# Mutating an antibody Fv against a WXG100 family protein

The target is a WXG100 family type VII secretion target from Streptosporangiales.

Target sequence: MTPDEIDLLGRRLGRHADAIRRGLAEVRTRAEGMTWTGPARQRFDHDLGRELKAGARLADDIAHCAADLREAGRRLDEILTGLRADERDVRDAYPAYLREQGIEGPVFQAAIAELPDPLDPEWARLARRVLGHTHTRGLL

Starting Fv, with VH and VL each numbered sequentially: VH: EVQLQQSGAELVRPGASVKLSCTASGFTSLDYLIHWVKQRPEQGLEWIGRIIPEDGDTRYAPKFQDKATITADTSSNTAYLQLSSLTSEDTAVYYCTRSEWTIDYSRYYWGQGTTLTVSS VL: DIQMTQTTSSLSASLGDRVTISCRASQDVYNHLNWYQQKPDGTVKLLIYYASKLGSGVPSRFSGSGSGTDYSLTISNLEQEDIATYFCQQTHAKPLTFGGGTKVEIK

This is the structural model for those sequences.
Amino acid sequence: MTPDEIDLLGRRLGRHADAIRRGLAEVRTRAEGMTWTGPARQRFDHDLGRELKAGARLADDIAHCAADLREAGRRLDEILTGLRADERDVRDAYPAYLREQGIEGPVFQAAIAELPDPLDPEWARLARRVLGHTHTRGLL
Amino acid sequence: EVQLQQSGAELVRPGASVKLSCTASGFTSLDYLIHWVKQRPEQGLEWIGRIIPEDGDTRYAPKFQDKATITADTSSNTAYLQLSSLTSEDTAVYYCTRSEWTIDYSRYYWGQGTTLTVSS
Amino acid sequence: DIQMTQTTSSLSASLGDRVTISCRASQDVYNHLNWYQQKPDGTVKLLIYYASKLGSGVPSRFSGSGSGTDYSLTISNLEQEDIATYFCQQTHAKPLTFGGGTKVEIK
Repeated sequence: MTPDEIDLLGRRLGRHADAIRRGLAEVRTRAEGMTWTGPARQRFDHDLGRELKAGARLADDIAHCAADLREAGRRLDEILTGLRADERDVRDAYPAYLREQGIEGPVFQAAIAELPDPLDPEWARLARRVLGHTHTRGLL
Repeated sequence: EVQLQQSGAELVRPGASVKLSCTASGFTSLDYLIHWVKQRPEQGLEWIGRIIPEDGDTRYAPKFQDKATITADTSSNTAYLQLSSLTSEDTAVYYCTRSEWTIDYSRYYWGQGTTLTVSS
Repeated sequence: DIQMTQTTSSLSASLGDRVTISCRASQDVYNHLNWYQQKPDGTVKLLIYYASKLGSGVPSRFSGSGSGTDYSLTISNLEQEDIATYFCQQTHAKPLTFGGGTKVEIK
């Protein structure tokens, strides 16, 4: 799944939580409009109250999951974008950085060959070392 | 019967700004993004960026970060592309596209394109 | 950025031919690869998404295949209406990027 797909899934899940809340509110309103009274009505009101509270807790749990998914999607998007920028900027600067360290010949070629794969978190660490900064914030 | 209808052709002078529009009709999905794409004969198709219309969350290709602004108005089902400080390099056909996603499938729709000519 | 390469910029084929168009990505795009058809009048429609899934309403003579960095679009029986330019697009990573296009013409 891509970061945007994760975010869309979270948004869809949030709409489900909202639909549950609207359904609970509708049930409550219809029950309050009933003109029935007596001990059986009192038991009905008590039992309904417990079910509405349980439904509200479920909707809250779903809403929290939805928010977490959206945040995860947005954070993943930021991280991946930052790692690509770090790789680009490190690849541009790395030859000069190695020469400043006195690295030449076969050791230089080995260092270039050992650069990480695309999207490897190591690019953020390399960016901090080589450039003095990273585009990838919050990655530890 | 779904449709993305883009605004008409524009002829503008260098240095000006322009705002192109893309209006959706017939769609029912809420799980979608709107993208803008630039086409020039020698440069091909270039992705400008995308917006999630629900809250206006945007992402841009780096080369368009300081050129383009994408906005949306969900009440009118319309997305916009604003281009600033126009030059001859901005002369192109601009497409809006709509990507819809669910766990089961994806849909991709294209507007008819809007021709922008930047001429002195 | 992920570079998408369609090495054949144009090709000529006869009606009824089997036509294969290639697309190569500079890195793995994990089947997040779409194919679009652009007609001469500029109209664009989706043919294939997720490397091999047929778009809604697209004739079954179109098919997509491939994985990793190498992808292909096949037209099993070329028809007159298939005269168009075909683009691949990766949707794995931002910025989203397109191949340079392959124009299909009739001999």

All structures and binding outcomes here are computed predictions, not measurements.

## 1. VH Asp31Gly

VH Asp31, in CDR-H1, lies against target Arg12 and forms salt bridges with it and with Arg15. Does predicted binding survive Asp31Gly intact?

No, it weakens sharply, and the starting design remains the parent. The variant cannot be placed on the target with confidence. Glycine probably costs the charge pairing these arginines favor, and it may also loosen the loop.

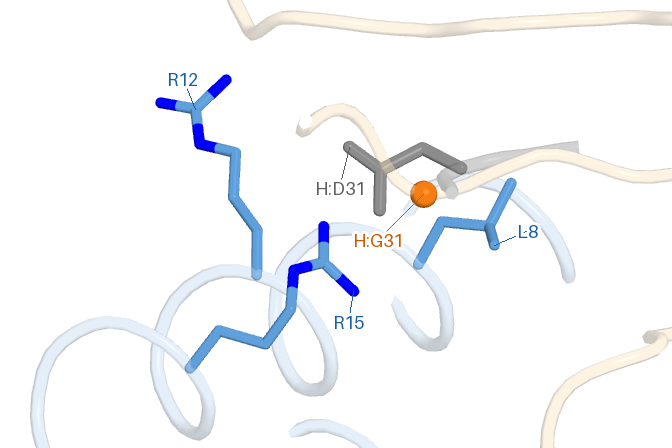
VH Asp31Gly beside target Leu8, Arg12 and Arg15, with the old side chain gray, the new one orange and target residues blue. These views use one predicted model apiece and draw its polar contacts as dashes; the text counts only contacts that most of the models share.

## 2. VL Lys94His

VL Lys94, in CDR-L3, makes salt bridges to target Asp4 and Asp77. After Lys94His, is the Fv expected to bind more or less avidly?

Much less avidly, it seems, so the parent stays. No reliable binding arrangement emerges. Histidine is shorter than lysine and mostly uncharged at neutral pH, which likely makes it a poor partner for these carboxylates.

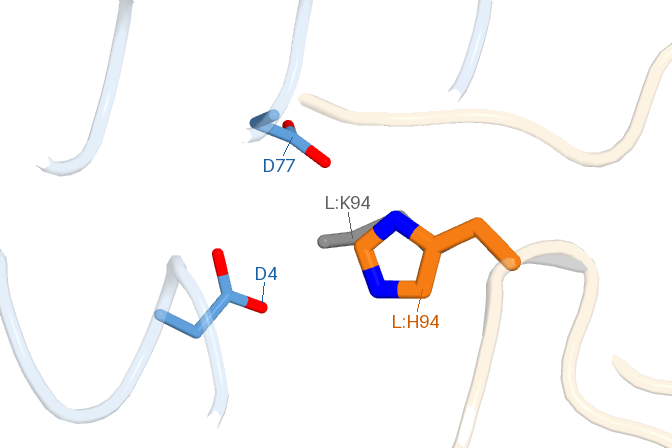
VL Lys94His, laid onto the parent's pose, near target Asp4 and Asp77.

## 3. VL Ala93Phe

VL Ala93, also in CDR-L3, rests against target Arg84. Is the Ala93Phe variant a predicted improvement over the parent?

Yes, an improvement, and it becomes the new parent. Phenylalanine keeps the contact with target Arg84 and also reaches Leu119 in a target loop. The ring plausibly covers nonpolar surface that alanine's methyl group leaves exposed.

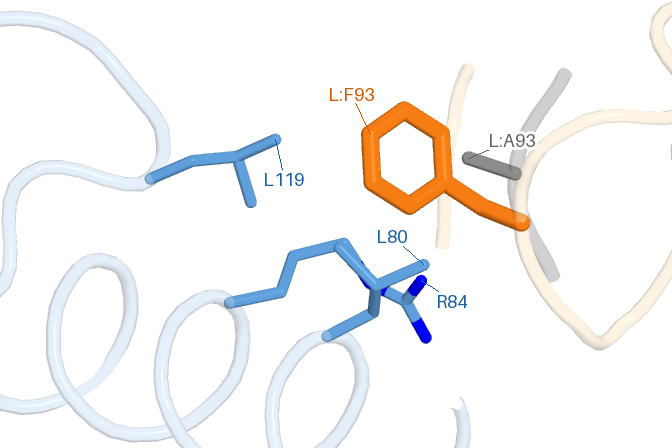
VL Ala93Phe with target Leu80, Arg84 and Leu119.

## 4. VH Leu33Ile + VL Phe93Val

VH Leu33, in CDR-H1, touches target Asp4, while VL Phe93 meets target Arg84 and Leu119. What does Leu33Ile + Phe93Val do to predicted affinity?

It lowers it, and neither mutation is kept. VH Ile33 touches target Asp4 and Leu8, and VL Gln27 gains a hydrogen bond to target Arg84. VL Val93, however, trades the ring's contacts for target Leu80. Valine may be too short here, though the VH mutation could share the blame.

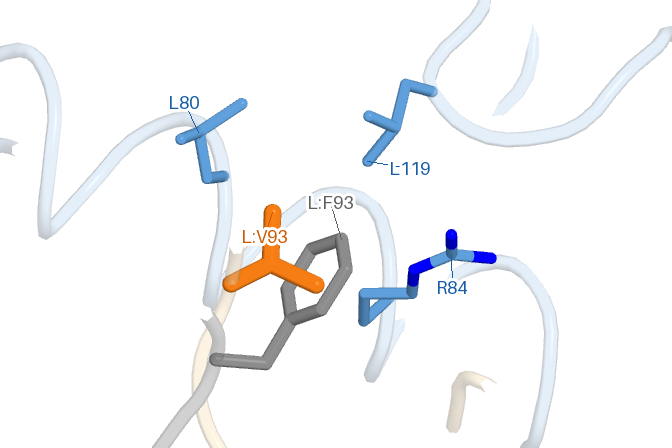
VL Phe93Val with target Leu80, Arg84 and Leu119.

## 5. VH Leu33Val + VL Pro95Leu

VH Leu33 sits against target Asp4, and VL Pro95, in CDR-L3, has no lasting contact with the target. Is Leu33Val + Pro95Leu worth synthesizing if the goal is tighter binding?

No, it is predicted to bind far worse, so the parent stands. The complex is too uncertain for its contacts to be read. Proline may hold the loop in shape for neighboring VL Lys94, and valine may underfill VH position 33, but these effects cannot be separated.

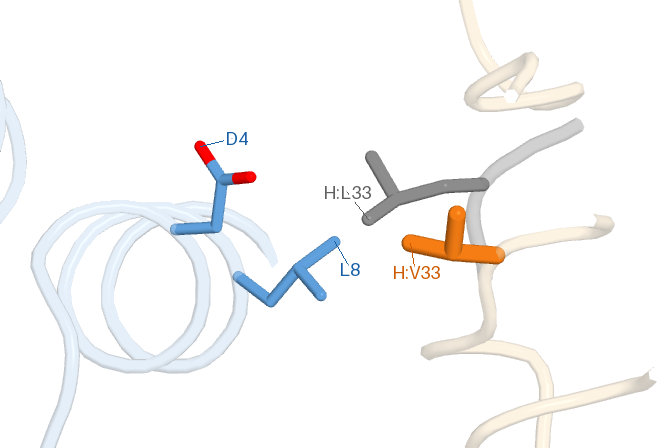
VH Leu33Val near target Asp4 and Leu8.

## 6. VH Leu33Ile + VL Phe93Trp

The parent still has VH Leu33 on target Asp4, and VL Phe93 on target Arg84 and Leu119. Following Leu33Ile + Phe93Trp, how does modelled binding compare with the parent's?

It is far worse, and both mutations are dropped. VH Ile33 again touches target Asp4 and Leu8, while VL Trp93 contacts target Leu80, Arg84 and Leu119. These contacts do not explain the loss. Design 4 shares Leu33Ile and loses less, suggesting that tryptophan fits worse than valine, perhaps because of its bulk.

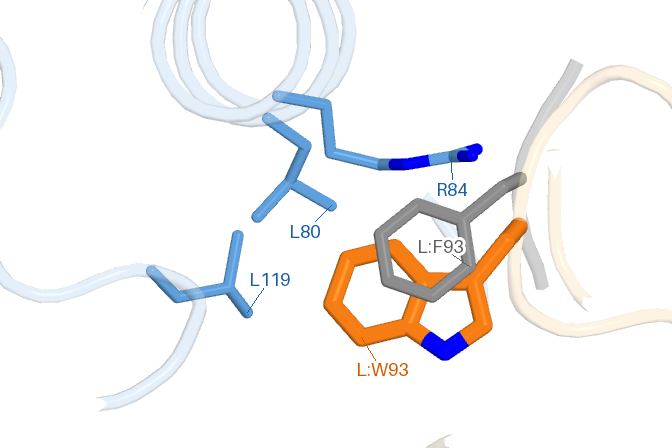
VL Phe93Trp with target Leu80, Arg84 and Leu119.

## 7. VH Ser99His

VH Ser99, in CDR-H3, makes no consistent contact with the target. Does predicted binding survive Ser99His intact?

Yes, and it improves, making this the new parent. Histidine only grazes target Glu5, which hardly accounts for the gain. It might support the loop carrying VH Trp101, which also meets that glutamate.

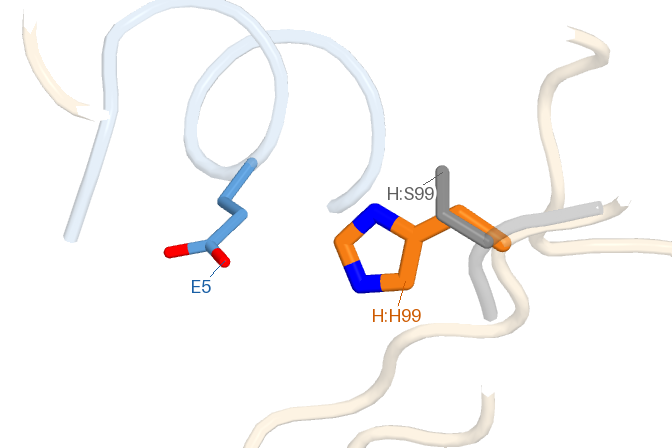
VH Ser99His near target Glu5.

## 8. VL Lys94His

In the current parent, which carries VL Phe93 and VH His99, VL Lys94 still pairs with target Asp4 and Asp77. After Lys94His in this setting, is the Fv expected to bind more or less avidly?

Less avidly, it seems, though the drop is smaller than in design 2. Lysine stays. VL His94 hydrogen-bonds to both target aspartates and has a backbone hydrogen bond with target Arg84. These bonds apparently cannot replace a full positive charge at this acidic site.

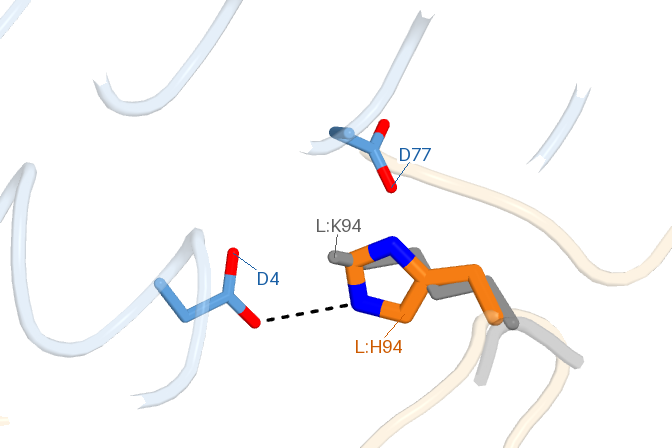
VL Lys94His with target Asp4 and Asp77.

## 9. VH Asp55Trp

VH Asp55, in CDR-H2, forms salt bridges with target Arg11 and Arg70. Is the Asp55Trp variant a predicted improvement over the parent?

No, it is a large step backward and is discarded. Tryptophan lies against target Arg11 but cannot pair with its charge, and the link to Arg70 disappears. VH Glu54 also loses its hold on target Arg11. VH Asp57 picks up a salt bridge to that arginine and VH Trp101 gains a hydrogen bond to target Glu5, but neither seems to make up for the disrupted charge network.

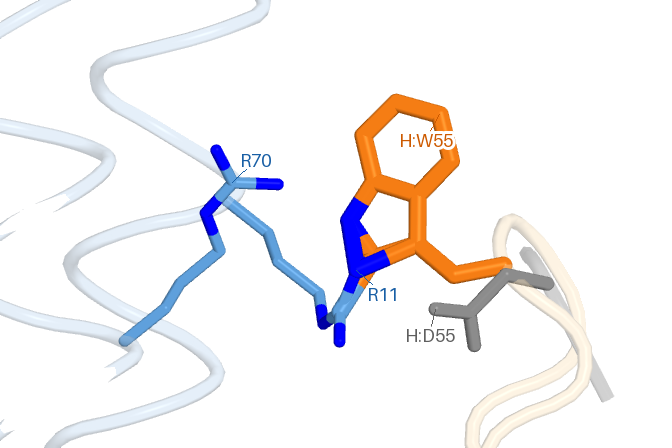
VH Asp55Trp with target Arg11 and Arg70.

## 10. VH Arg50Phe + VH Asp55Tyr

In CDR-H2, VH Arg50 forms a salt bridge with target Asp4, and VH Asp55 pairs with target Arg11 and Arg70. What does Arg50Phe + Asp55Tyr do to predicted affinity?

It lowers it greatly, and the parent is retained. No dependable complex is found. Both mutations replace a complementary charge with a neutral ring. The result fits design 9, but it does not show how much VH Arg50 matters alone.

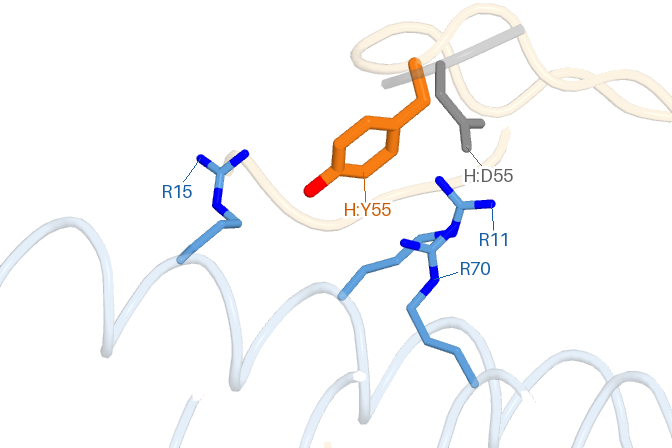
VH Asp55Tyr near target Arg11, Arg15 and Arg70.

## 11. VH Ile52Phe + VL His92Phe

VH Ile52, in CDR-H2, touches target Arg11, and VL His92, in CDR-L3, touches target Leu80. Is Ile52Phe + His92Phe worth synthesizing for tighter binding?

Yes, the prediction says it is likely worth it, and both mutations enter the parent. VH Phe52 spreads along a target helix, meeting Asp4, Asp7, Leu8 and Arg11, while VL Phe92 offers target Leu80 a less polar ring. VH Arg50 settles against target Asp4 and VH Trp101 hydrogen-bonds to target Glu5. Some packing is lost, between VH Glu54 and target Arg11 and between VL Phe93 and target Leu80. Better nonpolar coverage may explain the gain, but neither mutation can be credited alone.

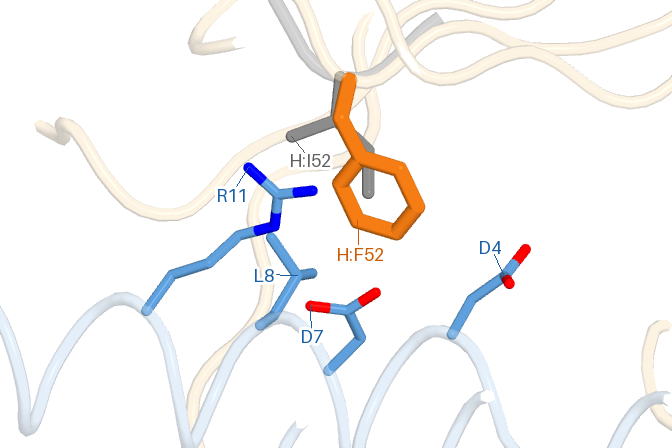
VH Ile52Phe with target Asp4, Asp7, Leu8 and Arg11.

## 12. VL Tyr30Ile

VL Tyr30, in CDR-L1, leans on target Leu119. Following Tyr30Ile, how does modelled binding compare with the parent's?

It is comparable, and tyrosine is kept. Isoleucine makes no persistent target contact, and VL Phe92 takes over from VL His32 against target Thr2. The tyrosine contact therefore looks dispensable, perhaps because VL Phe93 also covers target Leu119.

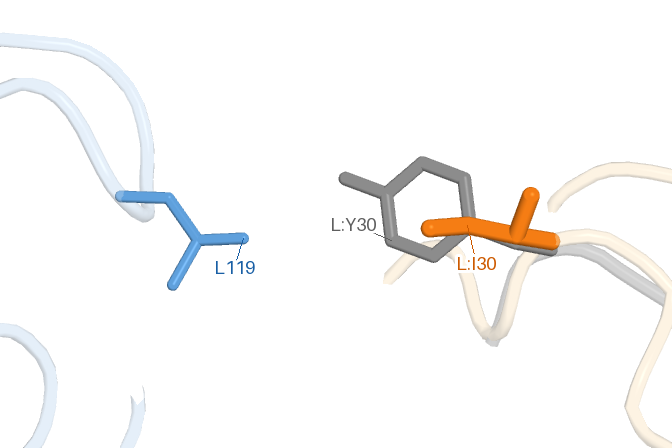
VL Tyr30Ile near target Leu119.

## 13. VH Phe52Ile + VL His32Asn

VH Phe52 covers target Asp4, Asp7, Leu8 and Arg11, and VL His32, in CDR-L1, touches target Thr2. Does predicted binding survive Phe52Ile + His32Asn intact?

Yes, essentially intact, and the parent is unchanged. VH Ile52 reaches only target Arg11, and the gains at VH Arg50 and Trp101 from design 11 disappear. VL Asn32 just brushes target Met1 and Thr2, while VL Phe92 gains contact with Thr2. Either the VH ring matters less than its contacts suggest, or the VL mutation offsets its removal.

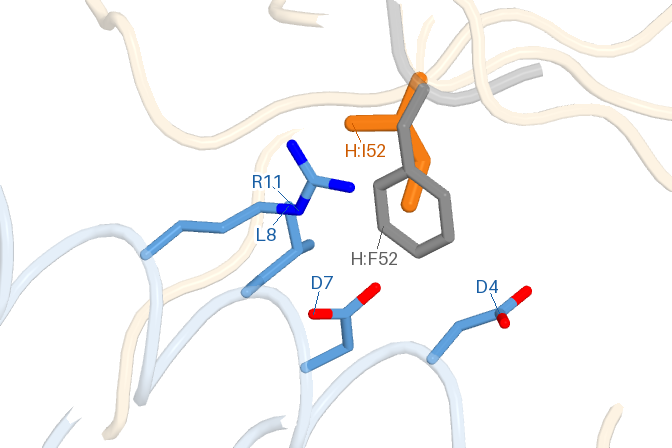
VH Phe52Ile with target Asp4, Asp7, Leu8 and Arg11.

## 14. VH Leu33Phe

VH Leu33 now touches both Asp4 and Leu8 of the target. After Leu33Phe, is the Fv expected to bind more or less avidly?

Apparently neither, so leucine stays. Phenylalanine meets the same residues. VH Asp31 gains contact with target Leu8, while VH Arg50 loses packing against target Asp4 and VL Ile2 loses touch with target Arg84. The site seems to accept a ring without rewarding it.

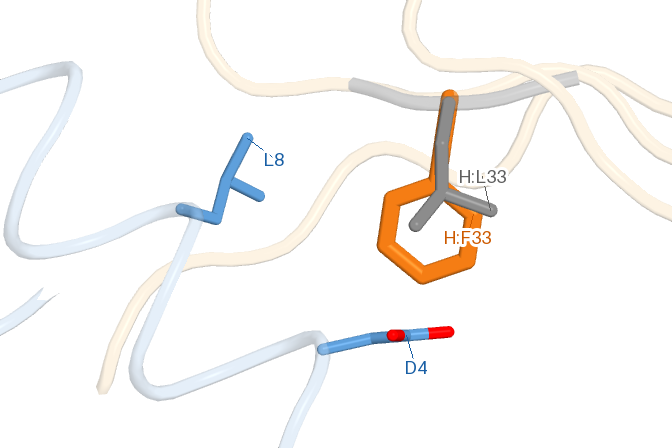
VH Leu33Phe with target Asp4 and Leu8.

## 15. VH Phe52Tyr

VH Phe52 lies across target Asp4, Asp7, Leu8 and Arg11. Is the Phe52Tyr variant a predicted improvement over the parent?

No, it is on par, and phenylalanine is retained. Tyrosine keeps those contacts and hydrogen-bonds to the side chain and backbone of target Asp4, while VH Arg50 loses its packing there. The new bonds may only repay the cost of stripping water from the polar groups.

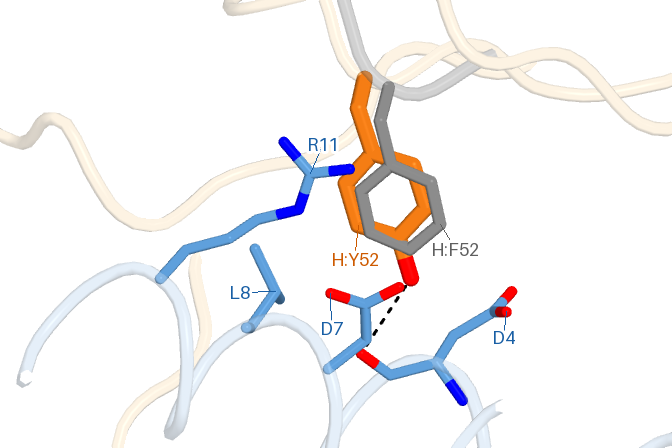
VH Phe52Tyr with target Asp4, Asp7, Leu8 and Arg11.

## The resulting Fv

The best design is design 11, which carries VH Ile52Phe + VH Ser99His + VL His92Phe + VL Ala93Phe. It is predicted to bind far better than the starting Fv, with moderate confidence in the modelled interface.

Final sequence: VH: EVQLQQSGAELVRPGASVKLSCTASGFTSLDYLIHWVKQRPEQGLEWIGRIFPEDGDTRYAPKFQDKATITADTSSNTAYLQLSSLTSEDTAVYYCTRHEWTIDYSRYYWGQGTTLTVSS VL: DIQMTQTTSSLSASLGDRVTISCRASQDVYNHLNWYQQKPDGTVKLLIYYASKLGSGVPSRFSGSGSGTDYSLTISNLEQEDIATYFCQQTFFKPLTFGGGTKVEIK

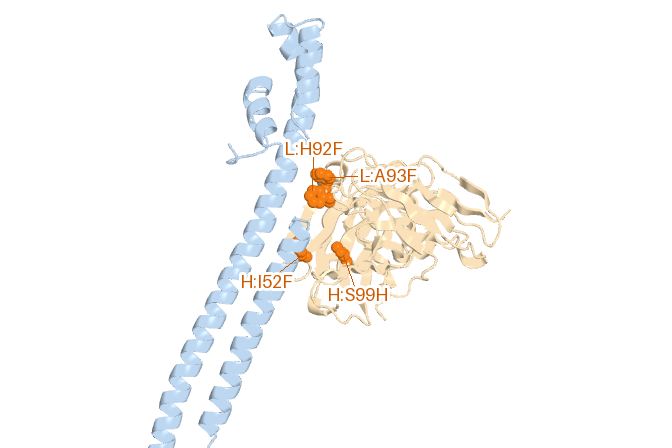
The whole final complex, with the target pale blue, the Fv pale orange and side chains that differ from the start as orange spheres.

## What this target wants from a binder

The predictions favor complementary charges above all. Acidic VH Asp31 faces target Arg12 and Arg15, acidic VH Asp55 faces target Arg11 and Arg70, and basic VL Lys94 faces target Asp4 and Asp77. VH Arg50, Glu54 and Arg59 add salt bridges, and VH Trp101 covers target Met1, Glu5 and Leu8, though none of these VH residues is tested alone.

Around that core, the predictions favor phenylalanine at VL 93, against target Arg84 and Leu119, and histidine at VH 99. Phenylalanines at VH 52 and VL 92 help as a pair. VH 52 also accepts tyrosine, VH 33 leucine or phenylalanine, and VL 30 isoleucine.

They argue against glycine at VH 31, bulky aromatics at VH 55 and histidine at VL 94. Valine or tryptophan at VL 93, isoleucine or valine at VH 33, and replacing VH Arg50 or VL Pro95 are also suspect, although each appears only alongside another mutation. Extra contacts alone do not reliably improve predicted binding.